Mutating a nanobody against a bacterial acylphosphatase

The target is a bacterial acylphosphatase: MKKCVHLHIQGLVQGVGFRYFVNKSARQHYLGGWVKNLPDGRVEVMAEGEELELQEFVSAMRKGSRFSTVQNVEVEWLPATNKFNHFQIID

The starting nanobody, numbered sequentially along the chain: QVQLQESGGGLVQPGGSLRLSCAASGSISSLSYMGWYRQAPGKQRELVAAITSSGYTTYADSVKGRFTISRDNAKNTVYLQMNSLKPEDTAVYYCTAATEDGIDEYWGQGTQVTVSS

Predicted starting complex, target first:
Amino acid sequence: MKKCVHLHIQGLVQGVGFRYFVNKSARQHYLGGWVKNLPDGRVEVMAEGEELELQEFVSAMRKGSRFSTVQNVEVEWLPATNKFNHFQIID
Amino acid sequence: QVQLQESGGGLVQPGGSLRLSCAASGSISSLSYMGWYRQAPGKQRELVAAITSSGYTTYADSVKGRFTISRDNAKNTVYLQMNSLKPEDTAVYYCTAATEDGIDEYWGQGTQVTVSS
């Protein structure tokens, strides 16, 4: 069943290659969507795909990469929009 | 166990307005998203709009600028204000709500909206 998740990720997550980590993880889970840095220091993610893949993706976001520190991941589920063909870094 | 009760459907002229409401009740602590799907005869059910508990919204392209979704979290109630209605908006509108983890979805019985000159 396809779903969408909207994430806000707080911590040491900008300037440390974190969006690349997110993009790579999302592609490994066959997700469409995007990731971007927010002006307030958070990272925002929209990801769409199979529900089980999304659950694994969120778990990976909570763990973060070696060079990041993830303090919090706010997760909001949404219905699938079917608007995404691939995953990309924006801004 | 969640029950969804829709209201506000009906017959309206092109260019008119309707407001749909949907209240969730039952054994729930909180819901993740609430939203609306619609299904016209012979077509697949399609997402119209959804809103998260934080107020983030998504809309089908065909309704952007005409429909507004809103939510009262204290009442577990979602609203769909439908303006500038067109004949192609004619459908059964279904309320939906998802559990905190987004895994389980609940559906209302549907309410008919008919836009006819």

All structures here, and every gain, loss or tie in binding, are computed estimates rather than measurements.

The first step is Ser32Asp in the binder's CDR1, where the serine hydrogen-bonds to the backbone of target Trp77. Our model estimates that the mutation greatly diminishes binding, and it finds no reliable docking. A small, neutral hydroxyl probably suits this spot against the target's strand, whereas aspartate adds charge and cannot donate a hydrogen bond. The starting design remains the template, the best design so far.

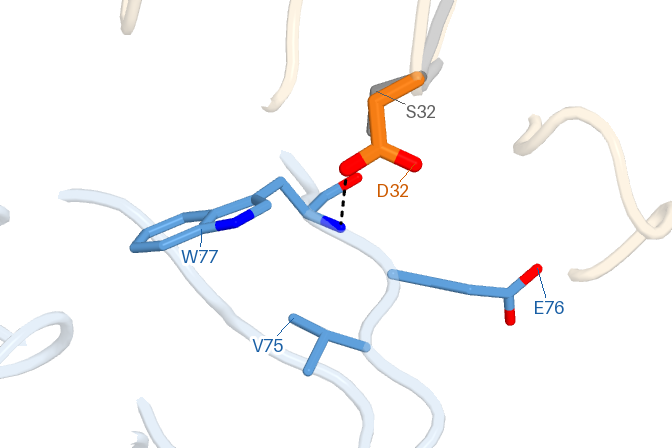
Ser32Asp beside target Val75, Glu76 and Trp77, with the old side chain gray, the new one orange and the target blue. Only one of the repeated predictions is pictured each time, with dashes for its possible hydrogen bonds; the text goes by what most predictions agree on, which may be fewer bonds.

Next comes Ser32Gly + Tyr33Phe + Asp101Leu + Gly102Asp. Alongside Ser32, binder Tyr33 rests on target Trp77, Leu78 and Pro79, while the CDR3 backbone at Asp101 and Gly102 bonds to target Trp77 and Lys3, respectively. The variant is predicted to bind far worse and is dropped. Its placement is uncertain, and no single mutation can be blamed.

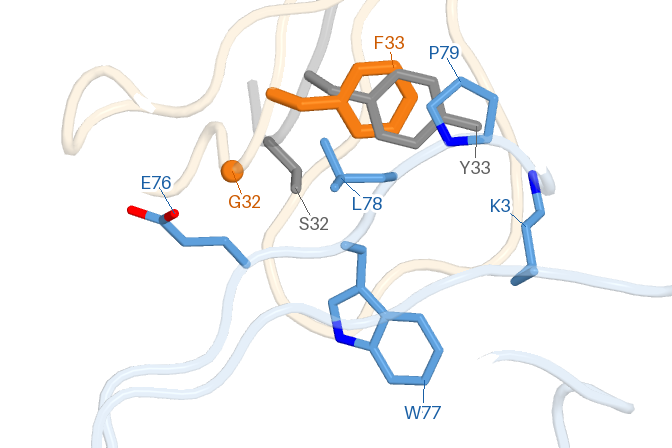
Tyr33Phe and Ser32Gly near target Lys3 and Glu76 through Pro79.

Thr52Ile changes a CDR2 residue that hydrogen-bonds to target Glu76 and lies against both it and Leu78. Carrying it, the binder is predicted to interact much more weakly than the template, which stays. No trustworthy pose emerges. Isoleucine keeps the branched shape but is bulkier and has no hydroxyl, so it likely crowds the carboxylate without satisfying it.

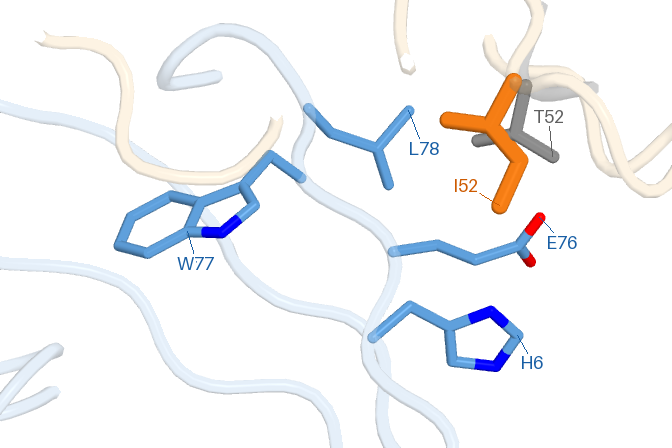
Thr52Ile, laid onto the earlier pose, with target His6, Glu76, Trp77 and Leu78.

Tyr33Gly + Asp101Asn alters the binder's ring on target Trp77 through Pro79 and its CDR3 residue bonded to Trp77. The model says the pair greatly weakens the interface, so neither is kept. The complex is poorly defined. Losing the ring is a plausible cause, though this step cannot separate the mutations.

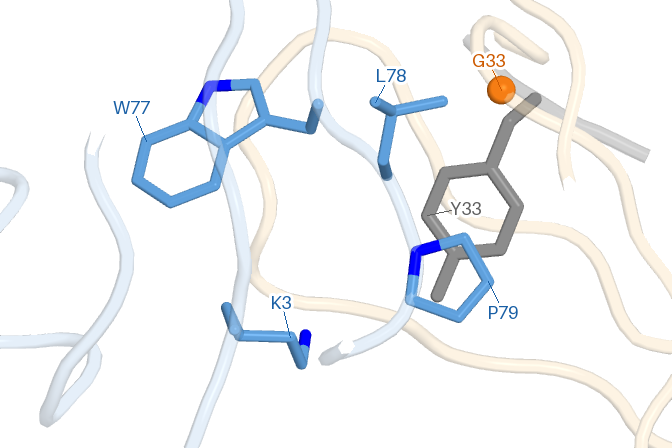
Tyr33Gly near target Lys3, Trp77, Leu78 and Pro79.

Tyr33Ala replaces that same ring on its own. The model suggests that affinity ends up far lower, and the template stands. There is no convincing docking, presumably because a methyl group cannot cover the tryptophan, leucine and proline as a broad aromatic face does.

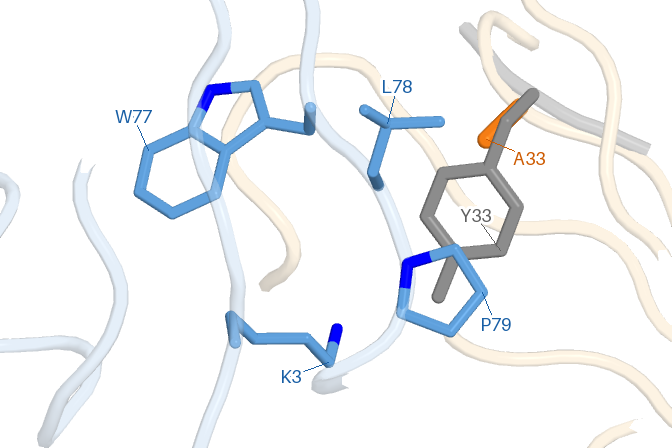
Tyr33Ala, laid onto the earlier pose, with target Lys3, Trp77, Leu78 and Pro79.

Ser32Leu + Asp101Gln changes binder residues that both hydrogen-bond to target Trp77. Predicted binding is weaker, and the pair is set aside. The pose is again unreliable. Leucine lacks serine's hydroxyl, but the glutamine may also contribute.

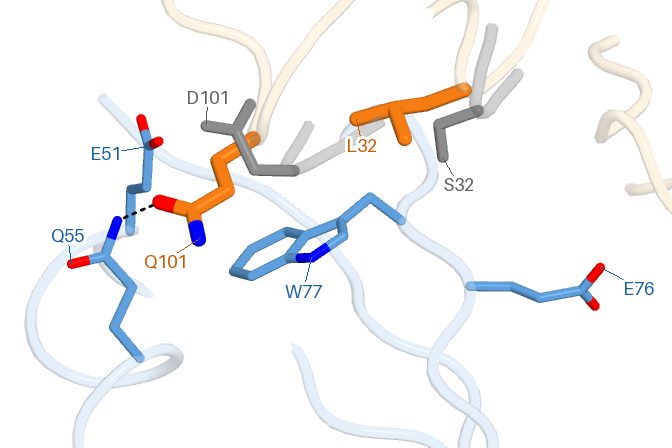
Asp101Gln and Ser32Leu near target Glu51, Gln55, Glu76 and Trp77.

In Ala50Ile + Thr52Lys + Asp101Trp + Glu105Tyr, the old binder residues respectively sit on target Pro79, bond to Glu76, bond to Trp77 and graze Met1 and Lys3. Our model estimates a large loss of binding, leaving the template as it is. It cannot place the binder with confidence. Every replacement is larger, so crowding is a reasonable guess.

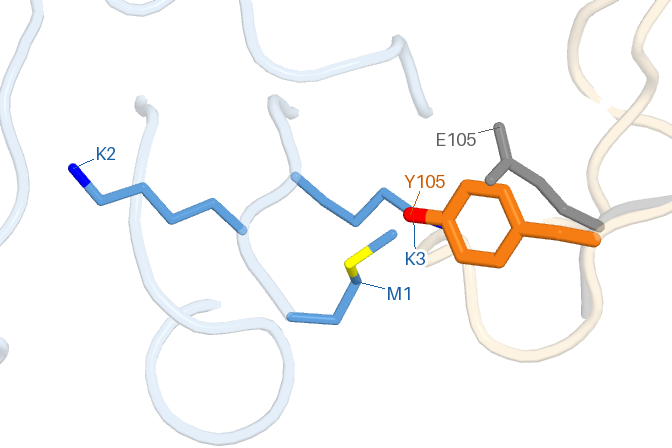
Glu105Tyr, laid onto the earlier pose, with target Met1, Lys2 and Lys3.

Ser53Arg changes a CDR2 residue that only brushes target Glu76. This variant is predicted to bind the target better, and it becomes the template. The arginine also makes little contact with Glu76. Elsewhere, binder Tyr33 gains a hydrogen bond and Glu105 a salt bridge, both to target Lys3, while Ser32 loses its bond to Trp77. Attraction to the nearby carboxylate may help, but the local contacts do not explain the gain.

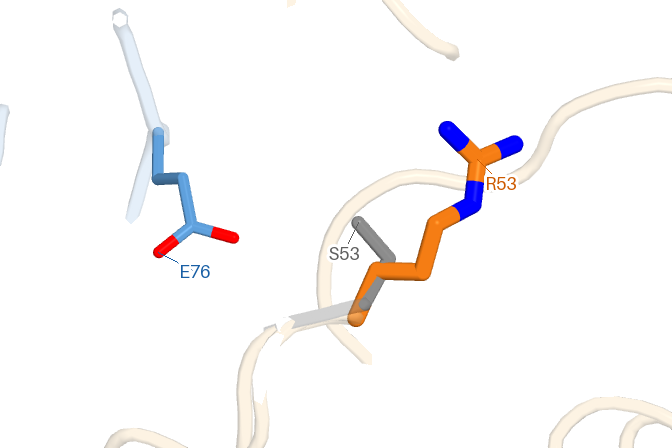
Ser53Arg beside target Glu76.

Thr58Val, also in CDR2, replaces a residue just skimming target Leu78, Thr81 and Lys83. With it, the modelled interaction is stronger than the template's, and the mutation is carried forward. Valine settles against Leu78 and Thr81. Exchanging a hydroxyl for a methyl preserves the shape and probably makes a better match for this largely nonpolar patch.

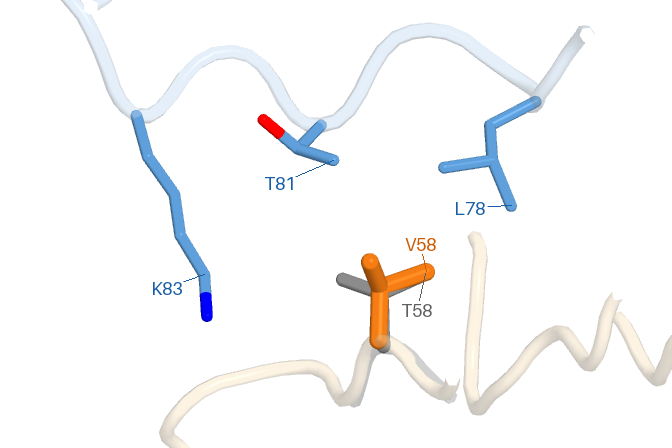
Thr58Val with target Leu78, Thr81 and Lys83.

Ala50Gly removes the binder methyl that sits on target Pro79. The model says this severely weakens the interface, so alanine stays. No dependable pose is found. The methyl probably fills a snug space against the proline, and glycine may also loosen the binder's own strand.

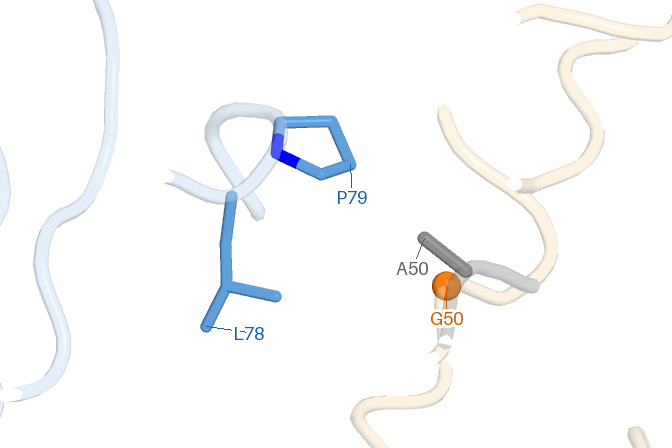
Ala50Gly near target Leu78 and Pro79.

Glu100Val changes a CDR3 residue in only marginal contact with target Trp77. The model suggests that affinity stays about where it was, and the template is retained. Val100 hydrogen-bonds to Trp77, but through its backbone, so side-chain identity may matter little here.

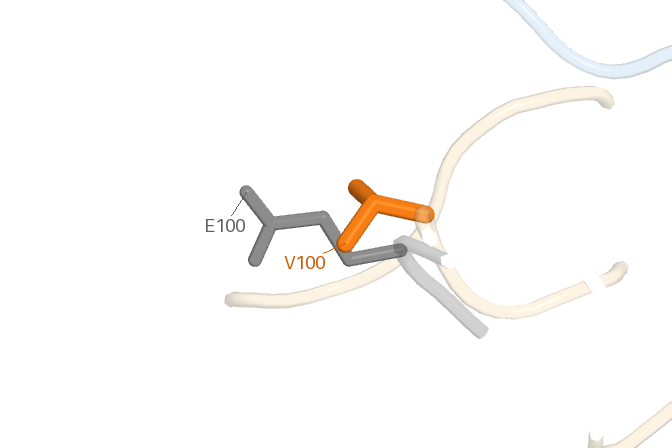
Glu100Val, with no target residue close enough to be drawn.

The next step is Tyr59Ser + Ala98Gly + Ile103Val + Asp104Glu. Binder Tyr59 in CDR2 makes a backbone hydrogen bond to target Lys83. In CDR3, Ile103 leans on target Glu51, while Ala98 and Asp104 have no lasting contact. Predicted binding is stronger, and all four enter the template.

Ser59 keeps the backbone bond, Val103 now makes one to target Lys3, and Gly98 and Glu104 still have no steady partner. The binder's Ser32 regains its bond to Trp77, its Glu100 backbone bonds to Trp77 as that of Asp101 lets go, and framework Tyr37 meets Pro79. Binder Tyr33 loses its bond to Lys3. CDR3 seems to have reseated, though no one mutation can take the credit.

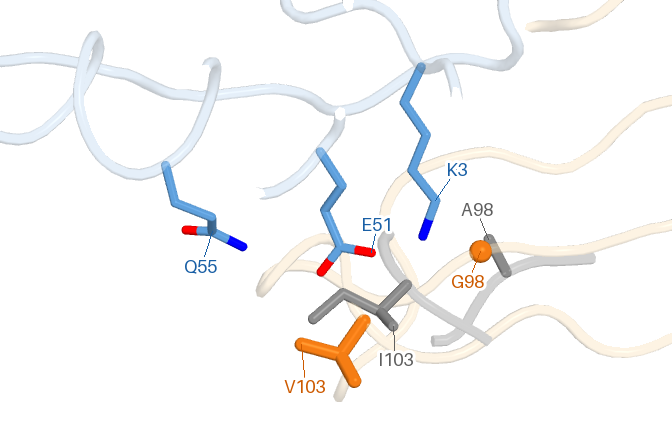
Ile103Val and Ala98Gly near target Lys3, Glu51 and Gln55.

Ser32Tyr + Ser59Met replaces the binder serines bonded to target Trp77 and Lys83. Our model estimates sharply diminished binding, and both are rejected. The docking is uncertain. Position 59 has already accommodated tyrosine and bonds through its backbone, so bulk at position 32 is the likelier problem.

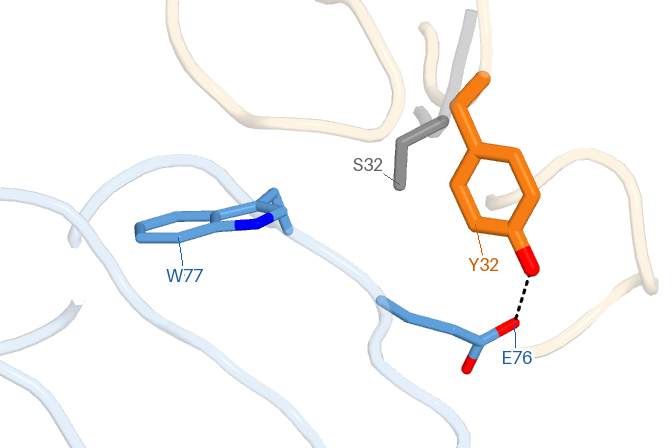
Ser32Tyr beside target Glu76 and Trp77.

Tyr33Lys + Tyr56Thr + Ser59Phe + Gly102Pro involves the binder's ring on target Trp77 through Pro79, its CDR2 ring on target His6, Met46 and Leu78, and its backbone bonds to Lys83 and Lys3. The variant is expected to bind much worse and is not kept. It has no credible pose. Stripping both rings could account for that, as could proline's constraint on the loop.

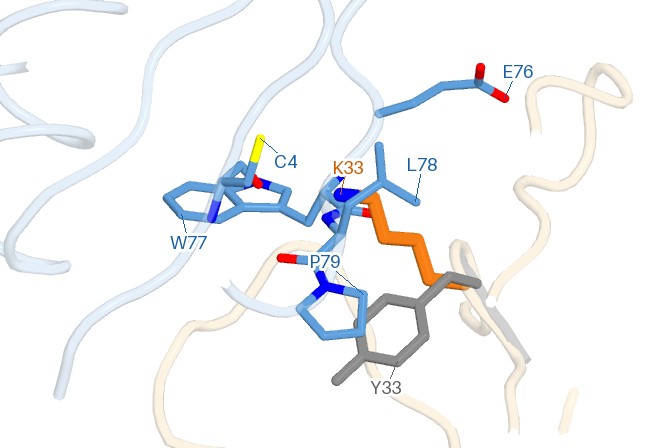
Tyr33Lys, laid onto the earlier pose, with target Cys4 and Glu76 through Pro79.

Tyr56Phe + Glu100Val changes the binder's ring on target His6, Met46 and Leu78, along with a residue whose backbone bonds to Trp77. Carrying both, the binder is predicted to interact more strongly, and this becomes the template. Each position keeps its contacts, and binder Ser32 now also nestles against Trp77. Phenylalanine may suit the greasy methionine and leucine better. Glu100Val alone was about neutral, which points toward position 56, but that was on an earlier template.

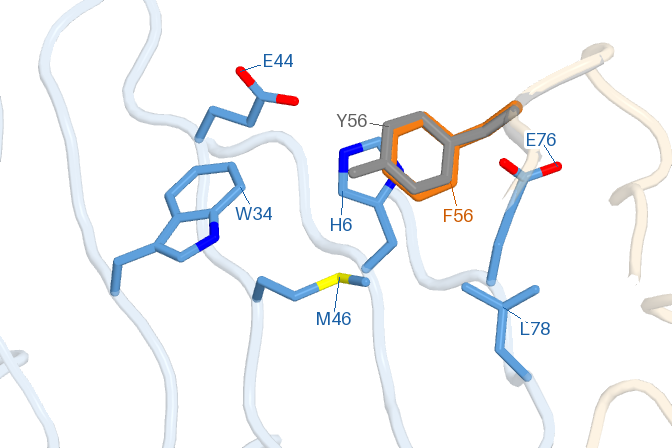
Tyr56Phe with target His6, Trp34, Glu44, Met46, Glu76 and Leu78.

Gly102Glu adds a side chain where the CDR3 backbone bonds to target Lys3. The model says the interface is greatly weakened, so glycine stays. The glutamate presses against target Glu51 and Trp77, bringing like charges together, and the Lys3 bond disappears. The binder also loses Ser32's packing on Trp77 and the backbone bonds from Val100 to Trp77 and Asp101 to Gln55. Repulsion and bulk probably displace the loop.

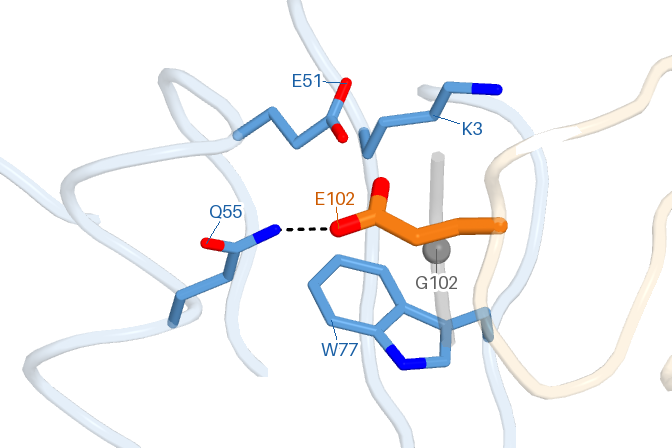
Gly102Glu among target Lys3, Glu51, Gln55 and Trp77.

Arg53Ser restores the original binder residue at a position that only grazes target Glu76. The model suggests roughly unchanged affinity, and the template keeps arginine. Serine's contact is just as slight, so arginine's earlier advantage apparently depends on the surrounding sequence.

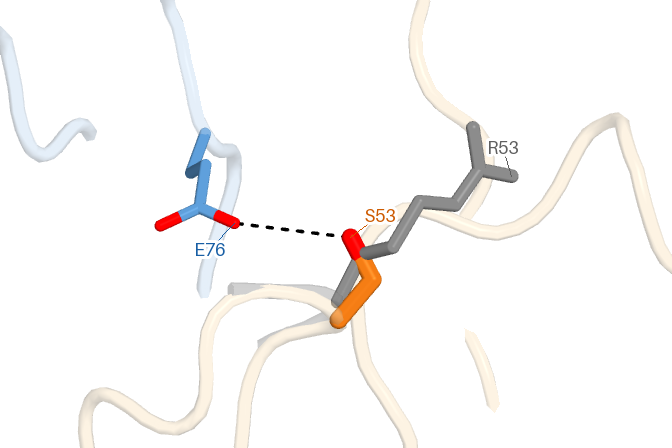
Arg53Ser beside target Glu76.

In Ser32Asn + Tyr33Arg + Phe56Leu + Glu105Gly, the old binder residues respectively bond to and rest on target Trp77, cover Trp77 through Pro79, lie on His6, Met46 and Leu78, and brush Met1 and Lys3. Predicted binding is far weaker, and the template holds. No pose is well supported. Losing the aromatic rings is a likely contributor, although the effects cannot be separated.

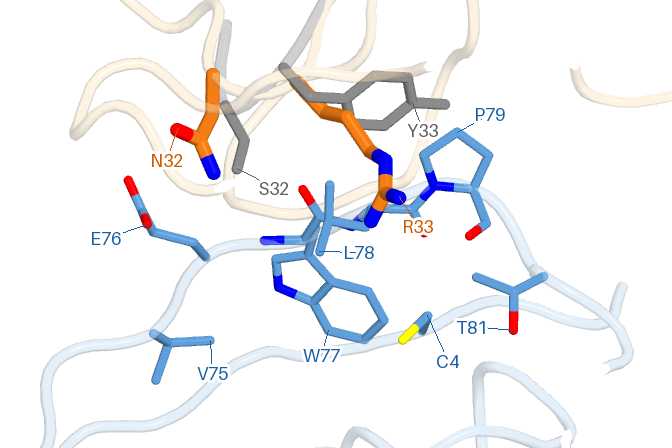
Tyr33Arg and Ser32Asn, laid onto the earlier pose, with target Cys4, Val75 through Pro79, and Thr81.

The best design carries Ser53Arg + Tyr56Phe + Thr58Val + Tyr59Ser + Ala98Gly + Glu100Val + Ile103Val + Asp104Glu. It is predicted to bind far better than the start, with a confidently modelled interface.

Its sequence is: QVQLQESGGGLVQPGGSLRLSCAASGSISSLSYMGWYRQAPGKQRELVAAITRSGFTVSADSVKGRFTISRDNAKNTVYLQMNSLKPEDTAVYYCTAGTVDGVEEYWGQGTQVTVSS

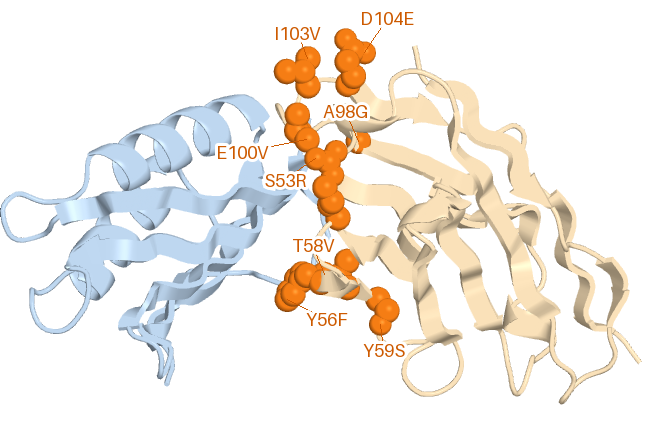
The final complex, with the target pale blue, the binder pale orange and side chains that differ from the start as orange spheres.

The predictions favor a binder that closely covers the target's Glu76 through Pro79. On the binder, that means a small hydroxyl at 32 for Trp77, tyrosine at 33 across Trp77 through Pro79, and alanine at 50 on Pro79, flanked by framework Tyr37 and Leu47. Binder Thr52 and Ser54 supply hydrogen bonds to target Glu76. Nonpolar side chains suit the neighboring surface, with phenylalanine at 56 on target His6, Met46 and Leu78, and valine at 58 on Leu78 and Thr81.

Toward the edges, target Lys83 pairs with binder Asp61 and the backbone at 59, despite the like charge of binder Lys64 nearby. CDR3 reaches target Trp77, Gln55 and Lys3 through its backbone, with glycine preferred at 102, while positions 53 and 100 appear tolerant. The predictions argue against shrinking binder residues 33 or 50, replacing the hydroxyls at 32 or 52, and placing an acidic side chain at 102 beside target Glu51.